Nanobody recognition of type 2 dihydrofolate reductase

Type 2 dihydrofolate reductase is a bacterial enzyme that confers trimethoprim resistance. The site considered here spans several strands, neighbouring loops and the amino-terminal tail.

Target: MERSSNEVSNPVAGNFVFPSNATFGMGDRVRKKSGAAWQGQIVGWYCTNLTPEGYAVESEAHPGSVQIYPVAALERIN

Starting nanobody: QVQLQESGGGLVQAGGSLRLSCAASGSLGSGYEAGWYRQAPGKEREFVAGIDTDGDTYYADSVKGRFTISRDNDTVYLQMNSLKPEDTAVYYCAAVALVNVRGPRVREYWGQGTQVTVSS

Modelled complex:
Amino acid sequence: MERSSNEVSNPVAGNFVFPSNATFGMGDRVRKKSGAAWQGQIVGWYCTNLTPEGYAVESEAHPGSVQIYPVAALERIN
Amino acid sequence: QVQLQESGGGLVQAGGSLRLSCAASGSLGSGYEAGWYRQAPGKEREFVAGIDTDGDTYYADSVKGRFTISRDNDTVYLQMNSLKPEDTAVYYCAAVALVNVRGPRVREYWGQGTQVTVSS
Repeated sequence: MERSSNEVSNPVAGNFVFPSNATFGMGDRVRKKSGAAWQGQIVGWYCTNLTPEGYAVESEAHPGSVQIYPVAALERIN
Repeated sequence: QVQLQESGGGLVQAGGSLRLSCAASGSLGSGYEAGWYRQAPGKEREFVAGIDTDGDTYYADSVKGRFTISRDNDTVYLQMNSLKPEDTAVYYCAAVALVNVRGPRVREYWGQGTQVTVSS
């Protein structure tokens, strides 16, 4: 089933399928390099035409709160 | 369900300015990324500018210092200054929105494009 070029429904791979060359892995602790203070664990990966490598990060301060960021916005922390 | 619509394209002389807008037909939610791509005839689509969920911005080297991406609610803008004939292309707006926080999932949306033509 093909989709229109004006809207792409792209169900991003869930928590278990990371590419072999992924920058971060499931459960890695990361933070935003700049902007809002967002910090926590990687809980997902996505790849879209706009964002070829991106991650979902669950806030350690507010469990259940998730935000998405491109890989360039994030850095690993301990 | 959500559709993106670009506007503000047109014909402008080199050195001029244009402001592109990208309006969503519905809410993209509280956390989304957005960006602009462009495609000239016979060429591959190329990244122009992006804005992340927090409002941090990213630019292709070819447009740094001349283009500014910004966002106000569900409208995304591209201010294009010091335009060059090389900037001639169809400009596409795109967004990636978080649609499920549990087992997180995203959805990508694209507009239909707006023509920008820069004459010398």

Numbering runs sequentially along each chain, and every swap is in the binder. All structures and binding outcomes come from computation, not measurement.

The sequence containing p.Glu33Thr + p.Asp56Leu + p.Val101Ile is predicted to bind far more loosely than the starting design, which remains the running best. Originally, Glu33 hydrogen-bonds to target Tyr46 and Thr51, Asp56 forms a salt bridge with target Lys32, and Val101 rests against target Val66. No reliable pose emerges. Lost polar partners are a plausible cause, but the swaps cannot be separated.

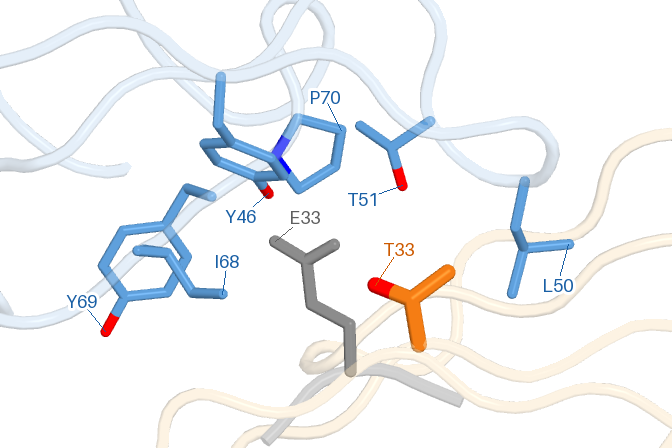
Binder p.Glu33Thr near target Tyr46 and Thr51, with the old side chain gray, the new one orange and target residues blue. Each close-up shows one of several predicted models, with close polar atoms joined by dashes; the description keeps to bonds found in a majority of the models.

Introducing p.Thr53Val in CDR2 is expected to leave binding intact, and the swap is not kept. Valine gives up threonine's hydrogen bond to the backbone of target Ile68 but still lies against Tyr69, suggesting that the hydroxyl is dispensable.

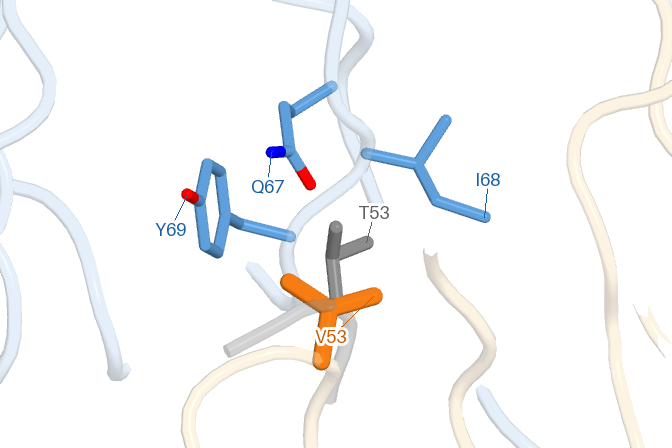
Binder p.Thr53Val beside target Gln67, Ile68 and Tyr69.

The p.Ala97Val variant is predicted to bind about as well and is set aside. Either side chain at this CDR3 position only grazes target Ile68.

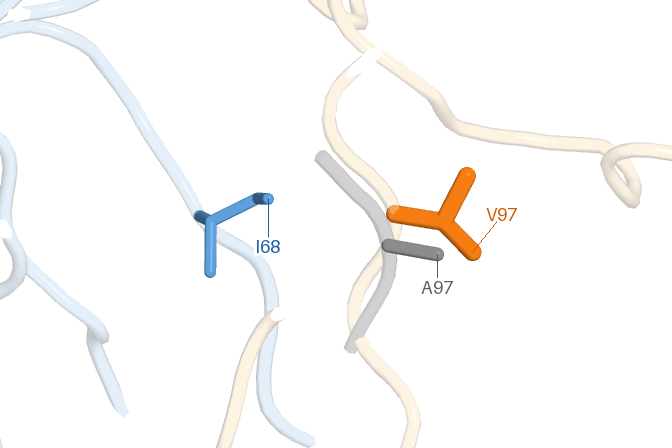
Binder p.Ala97Val near target Ile68.

The p.Ala34Val candidate is modelled as a weaker binder than the running best. Ala34 in CDR1 merely brushes target Leu50, and with valine the pose is uncertain. So slight a contact does not explain the loss.

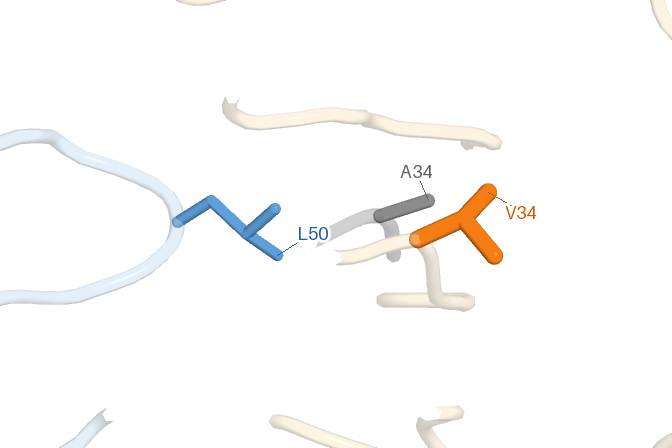
Binder p.Ala34Val near target Leu50.

Carrying p.Glu33Asp + p.Leu98His + p.Tyr109Gln, the binder falls far below the running best in predicted binding. The swaps shorten the side chain that reaches target Tyr46 and Thr51, put a polar ring where leucine meets Val66 and Ile68, and remove an aromatic ring from beside Glu7. No dependable pose results, and any of them could be responsible.

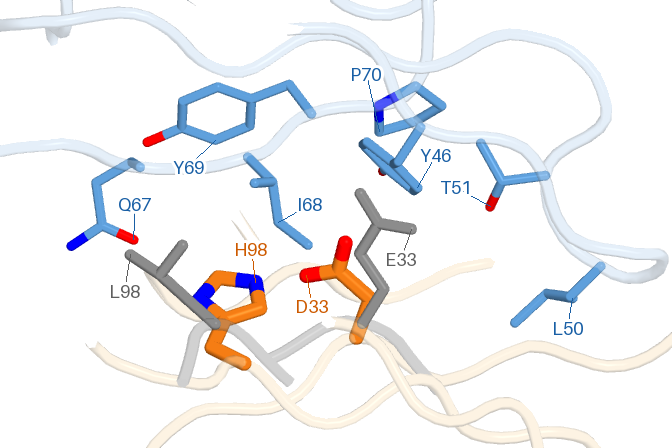
Binder p.Glu33Asp and p.Leu98His with target Tyr46, Thr51 and Ile68.

Against the running best, p.Leu98Gly loses heavily on computed affinity. Leucine in CDR3 covers target Val66 and Ile68, whereas glycine has no side chain and yields no trustworthy pose. This hydrophobic patch probably needs a nonpolar partner, though added loop flexibility may also hurt.

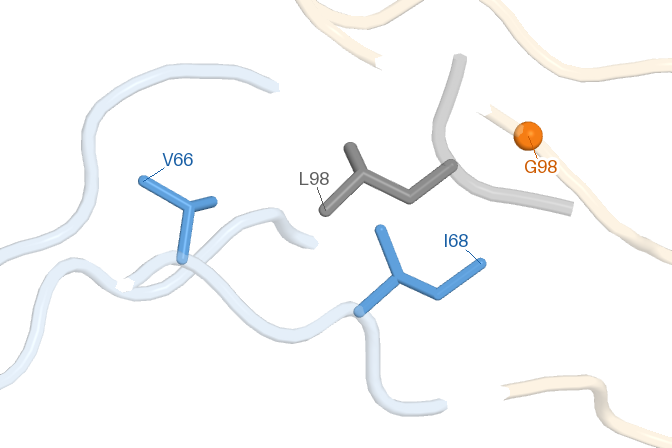
Binder p.Leu98Gly opposite target Val66 and Ile68.

The sequence containing p.Glu108Asp is predicted to bind more tightly and becomes the running best. Glutamate in CDR3 makes hydrogen bonds to target Val8, Thr48, Asn49 and Leu50, while aspartate simply sits against Thr48. Meanwhile binder Arg45 gains a hydrogen bond to target Asn49, and binder Tyr37 trades its bond to that residue's backbone for packing. The shorter acid may let the framework settle better against this loop.

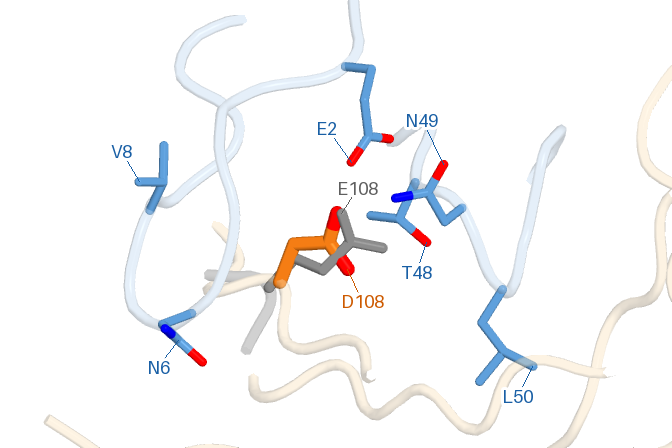
Binder p.Glu108Asp beside target Thr48, Asn49 and Leu50.

Introducing p.Gly31Ser + p.Gly103Leu + p.Pro104Val is expected to raise binding, and all are carried forward. Neither glycine has a steady contact. Ser31 in CDR1 now touches target Gln67 and hydrogen-bonds to the Ile68 backbone. In CDR3, Leu103 skims target Asn10, and Val104 keeps proline's contact with Val43 but not Ala56. The serine's bond is an attractive explanation, but credit belongs to the group.

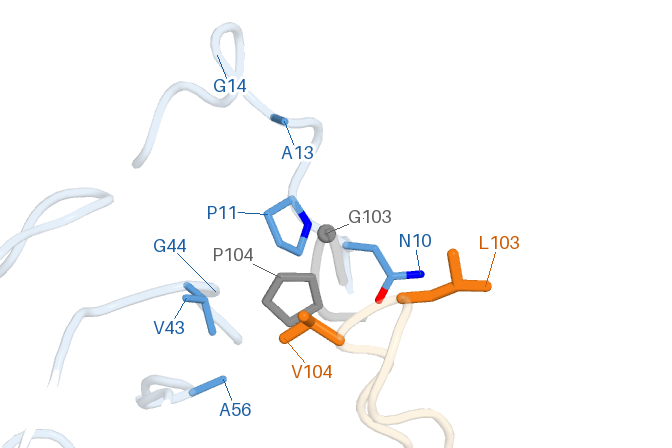
Binder p.Pro104Val and p.Gly103Leu near target Asn10, Val43 and Ala56.

The p.Ser31Trp + p.Leu103Asn + p.Val106Phe variant is predicted to bind far worse. Large rings replace the serine at target Gln67 and Ile68 and the valine against Tyr46, while the residue near Asn10 turns polar. Crowding is conceivable, but without a credible pose the cause stays open.

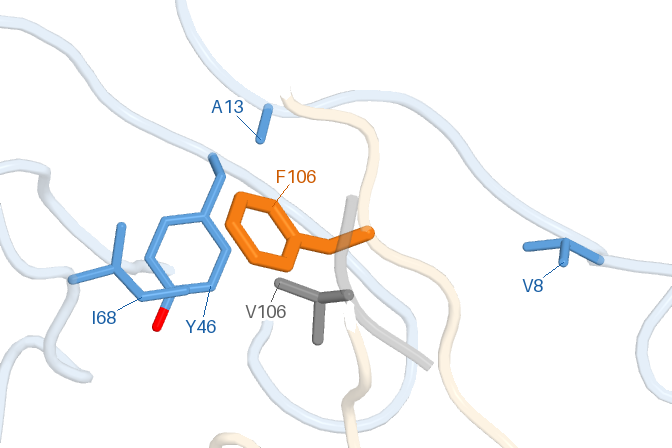
Binder p.Val106Phe near target Tyr46 and Ile68.

The p.Val96Tyr candidate is about level with the running best in modelled binding and is not adopted. Valine in CDR3 nestles against target Tyr46, Thr48 and Leu50, whereas tyrosine retains only Thr48. The pose shifts, and binder Glu33 moves its hydrogen bond from target Tyr46 to Thr48, perhaps compensating.

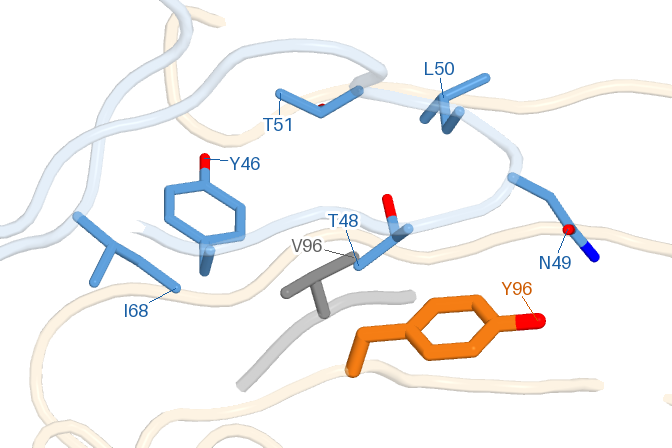
Binder p.Val96Tyr among target Tyr46, Thr48 and Leu50.

With p.Ser31Gly + p.Arg105Tyr + p.Asp108Leu, the binder is predicted to underperform the running best by a wide margin. Position 31 loses its hold on target Gln67 and Ile68, Tyr105 reaches Ala13 where arginine had no steady partner, and Leu108 meets Thr48 as aspartate did. Framework Arg45 and Phe47 release target Asn49 and Leu50, although binder Tyr37 gains contacts there. No single swap can be blamed.

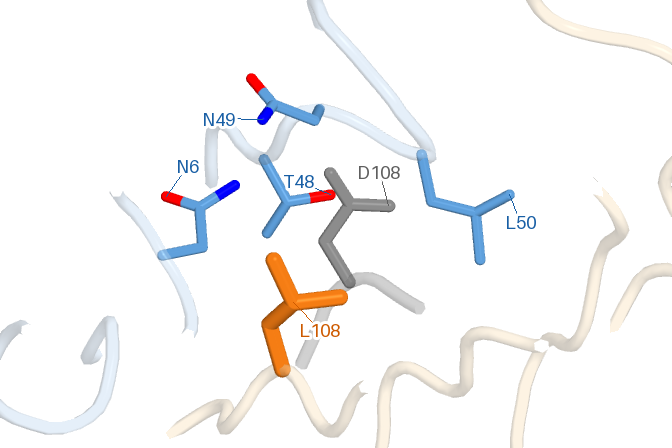
Binder p.Asp108Leu beside target Thr48, Asn49 and Leu50.

Against the running best, the reversion p.Asp108Glu loses on predicted affinity. Glutamate recovers its hydrogen bonds to target Thr48, Asn49 and Leu50, but the pose moves, separating binder Arg45 from Asn49, Phe47 from Leu50 and Tyr58 from Pro70. One well-bonded side chain apparently does not repay a poorer fit elsewhere.

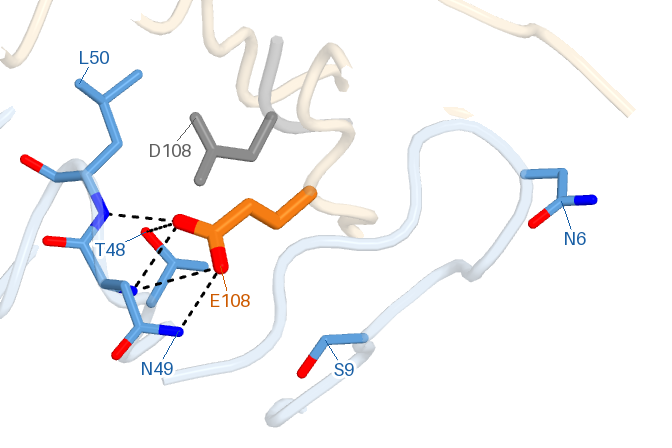
Binder p.Asp108Glu beside target Thr48, Asn49 and Leu50.

The sequence containing p.Thr53Pro is predicted to bind more tightly and becomes the running best. Threonine here touches target Gln67 and Tyr69, and proline adds Ile68. Binder Ser31 switches its hydrogen bond to Gln67, and binder Asp56 gains one to the target's Ala36 backbone. Since valine brought no gain in the earlier background, ring shape or a stiffer CDR2 may matter more than hydrophobicity alone.

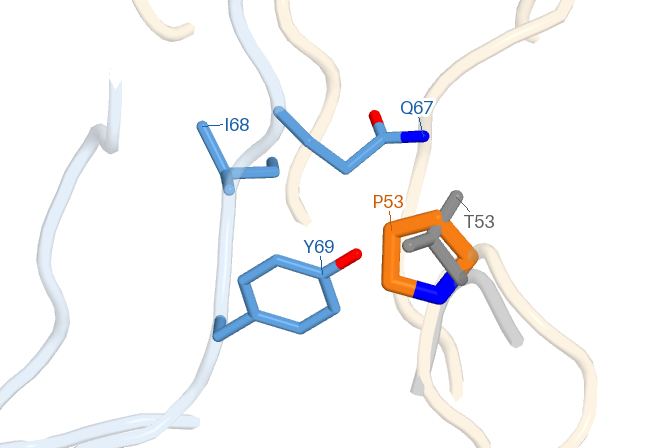
Binder p.Thr53Pro against target Gln67, Ile68 and Tyr69.

Introducing p.Asp54Ser is expected to lower binding sharply. Aspartate forms a salt bridge with target Lys32 and a hydrogen bond with Tyr69. Serine still hydrogen-bonds to Lys32 and adds a backbone bond to Ala36, but loses the charge pairing and the Tyr69 bond. A neutral hydroxyl seems a poor substitute for the carboxylate.

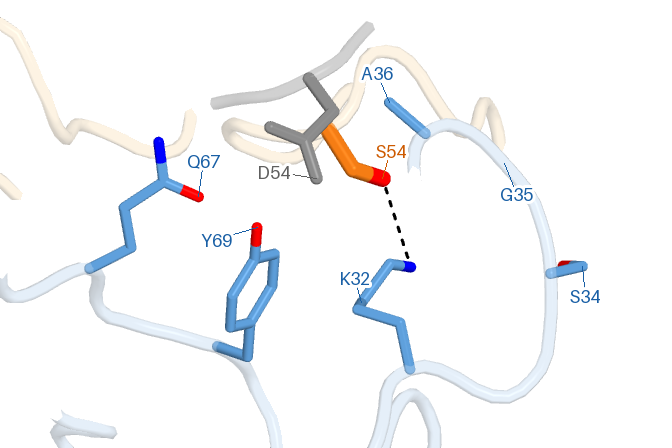
Binder p.Asp54Ser near target Lys32, Ala36 and Tyr69.

The p.Val104Ser variant is predicted to bind about as well and is not retained. Valine touches target Val43 and bonds through its backbone to Asn10, while serine makes only glancing contacts. Binder Arg105 and Val106 pick up target Ser9 and Ile68, possibly offsetting the loss.

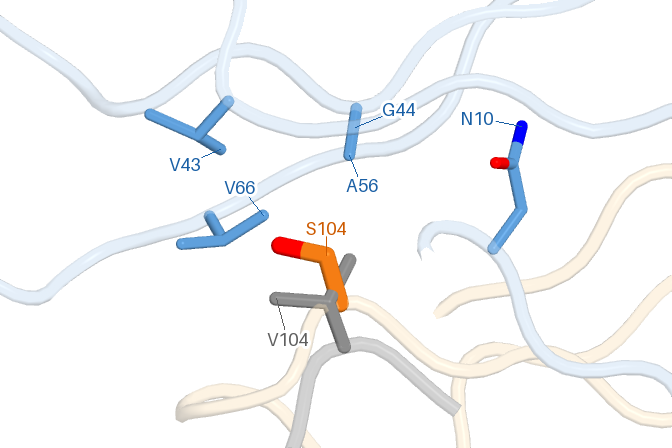
Binder p.Val104Ser near target Asn10 and Val43.

The p.Leu103Glu candidate is much like the running best in computed binding and is left aside. Leucine's backbone hydrogen-bonds to target Asn10, whereas glutamate finds no steady partner, so this contact appears to contribute little.

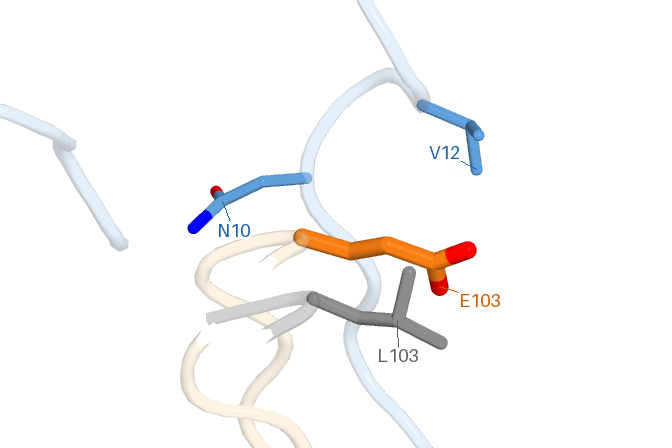
Binder p.Leu103Glu near target Asn10 and Val12.

The overall best carries p.Gly31Ser + p.Thr53Pro + p.Gly103Leu + p.Pro104Val + p.Glu108Asp. It is predicted to bind far better than the starting design, with a confidently modelled interface.

Final nanobody: QVQLQESGGGLVQAGGSLRLSCAASGSLGSSYEAGWYRQAPGKEREFVAGIDPDGDTYYADSVKGRFTISRDNDTVYLQMNSLKPEDTAVYYCAAVALVNVRLVRVRDYWGQGTQVTVSS

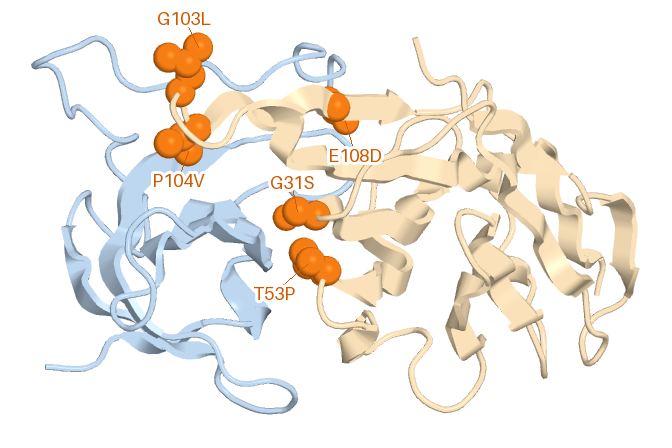
The final complex, with the target pale blue, the binder pale orange and the side chains that differ from the start as orange spheres.

For this target, the predictions favor an acid at binder position 54, facing target Lys32 alongside Asp52 and Asp56. They favor leucine at 98 over target Val66 and Ile68, proline at 53 against Gln67 through Tyr69, and aspartate at 108, with the framework meeting Asn49 and Leu50. Binder Glu33, bonded to target Tyr46 and Thr51, and the small, polar Ser31 look worth keeping, though neither is tested alone. Positions 96, 97, 103 and 104 tolerate the single swaps tried. The predictions disfavor serine at 54, glycine at 98, valine at 34 and the longer glutamate at 108, despite its extra hydrogen bonds.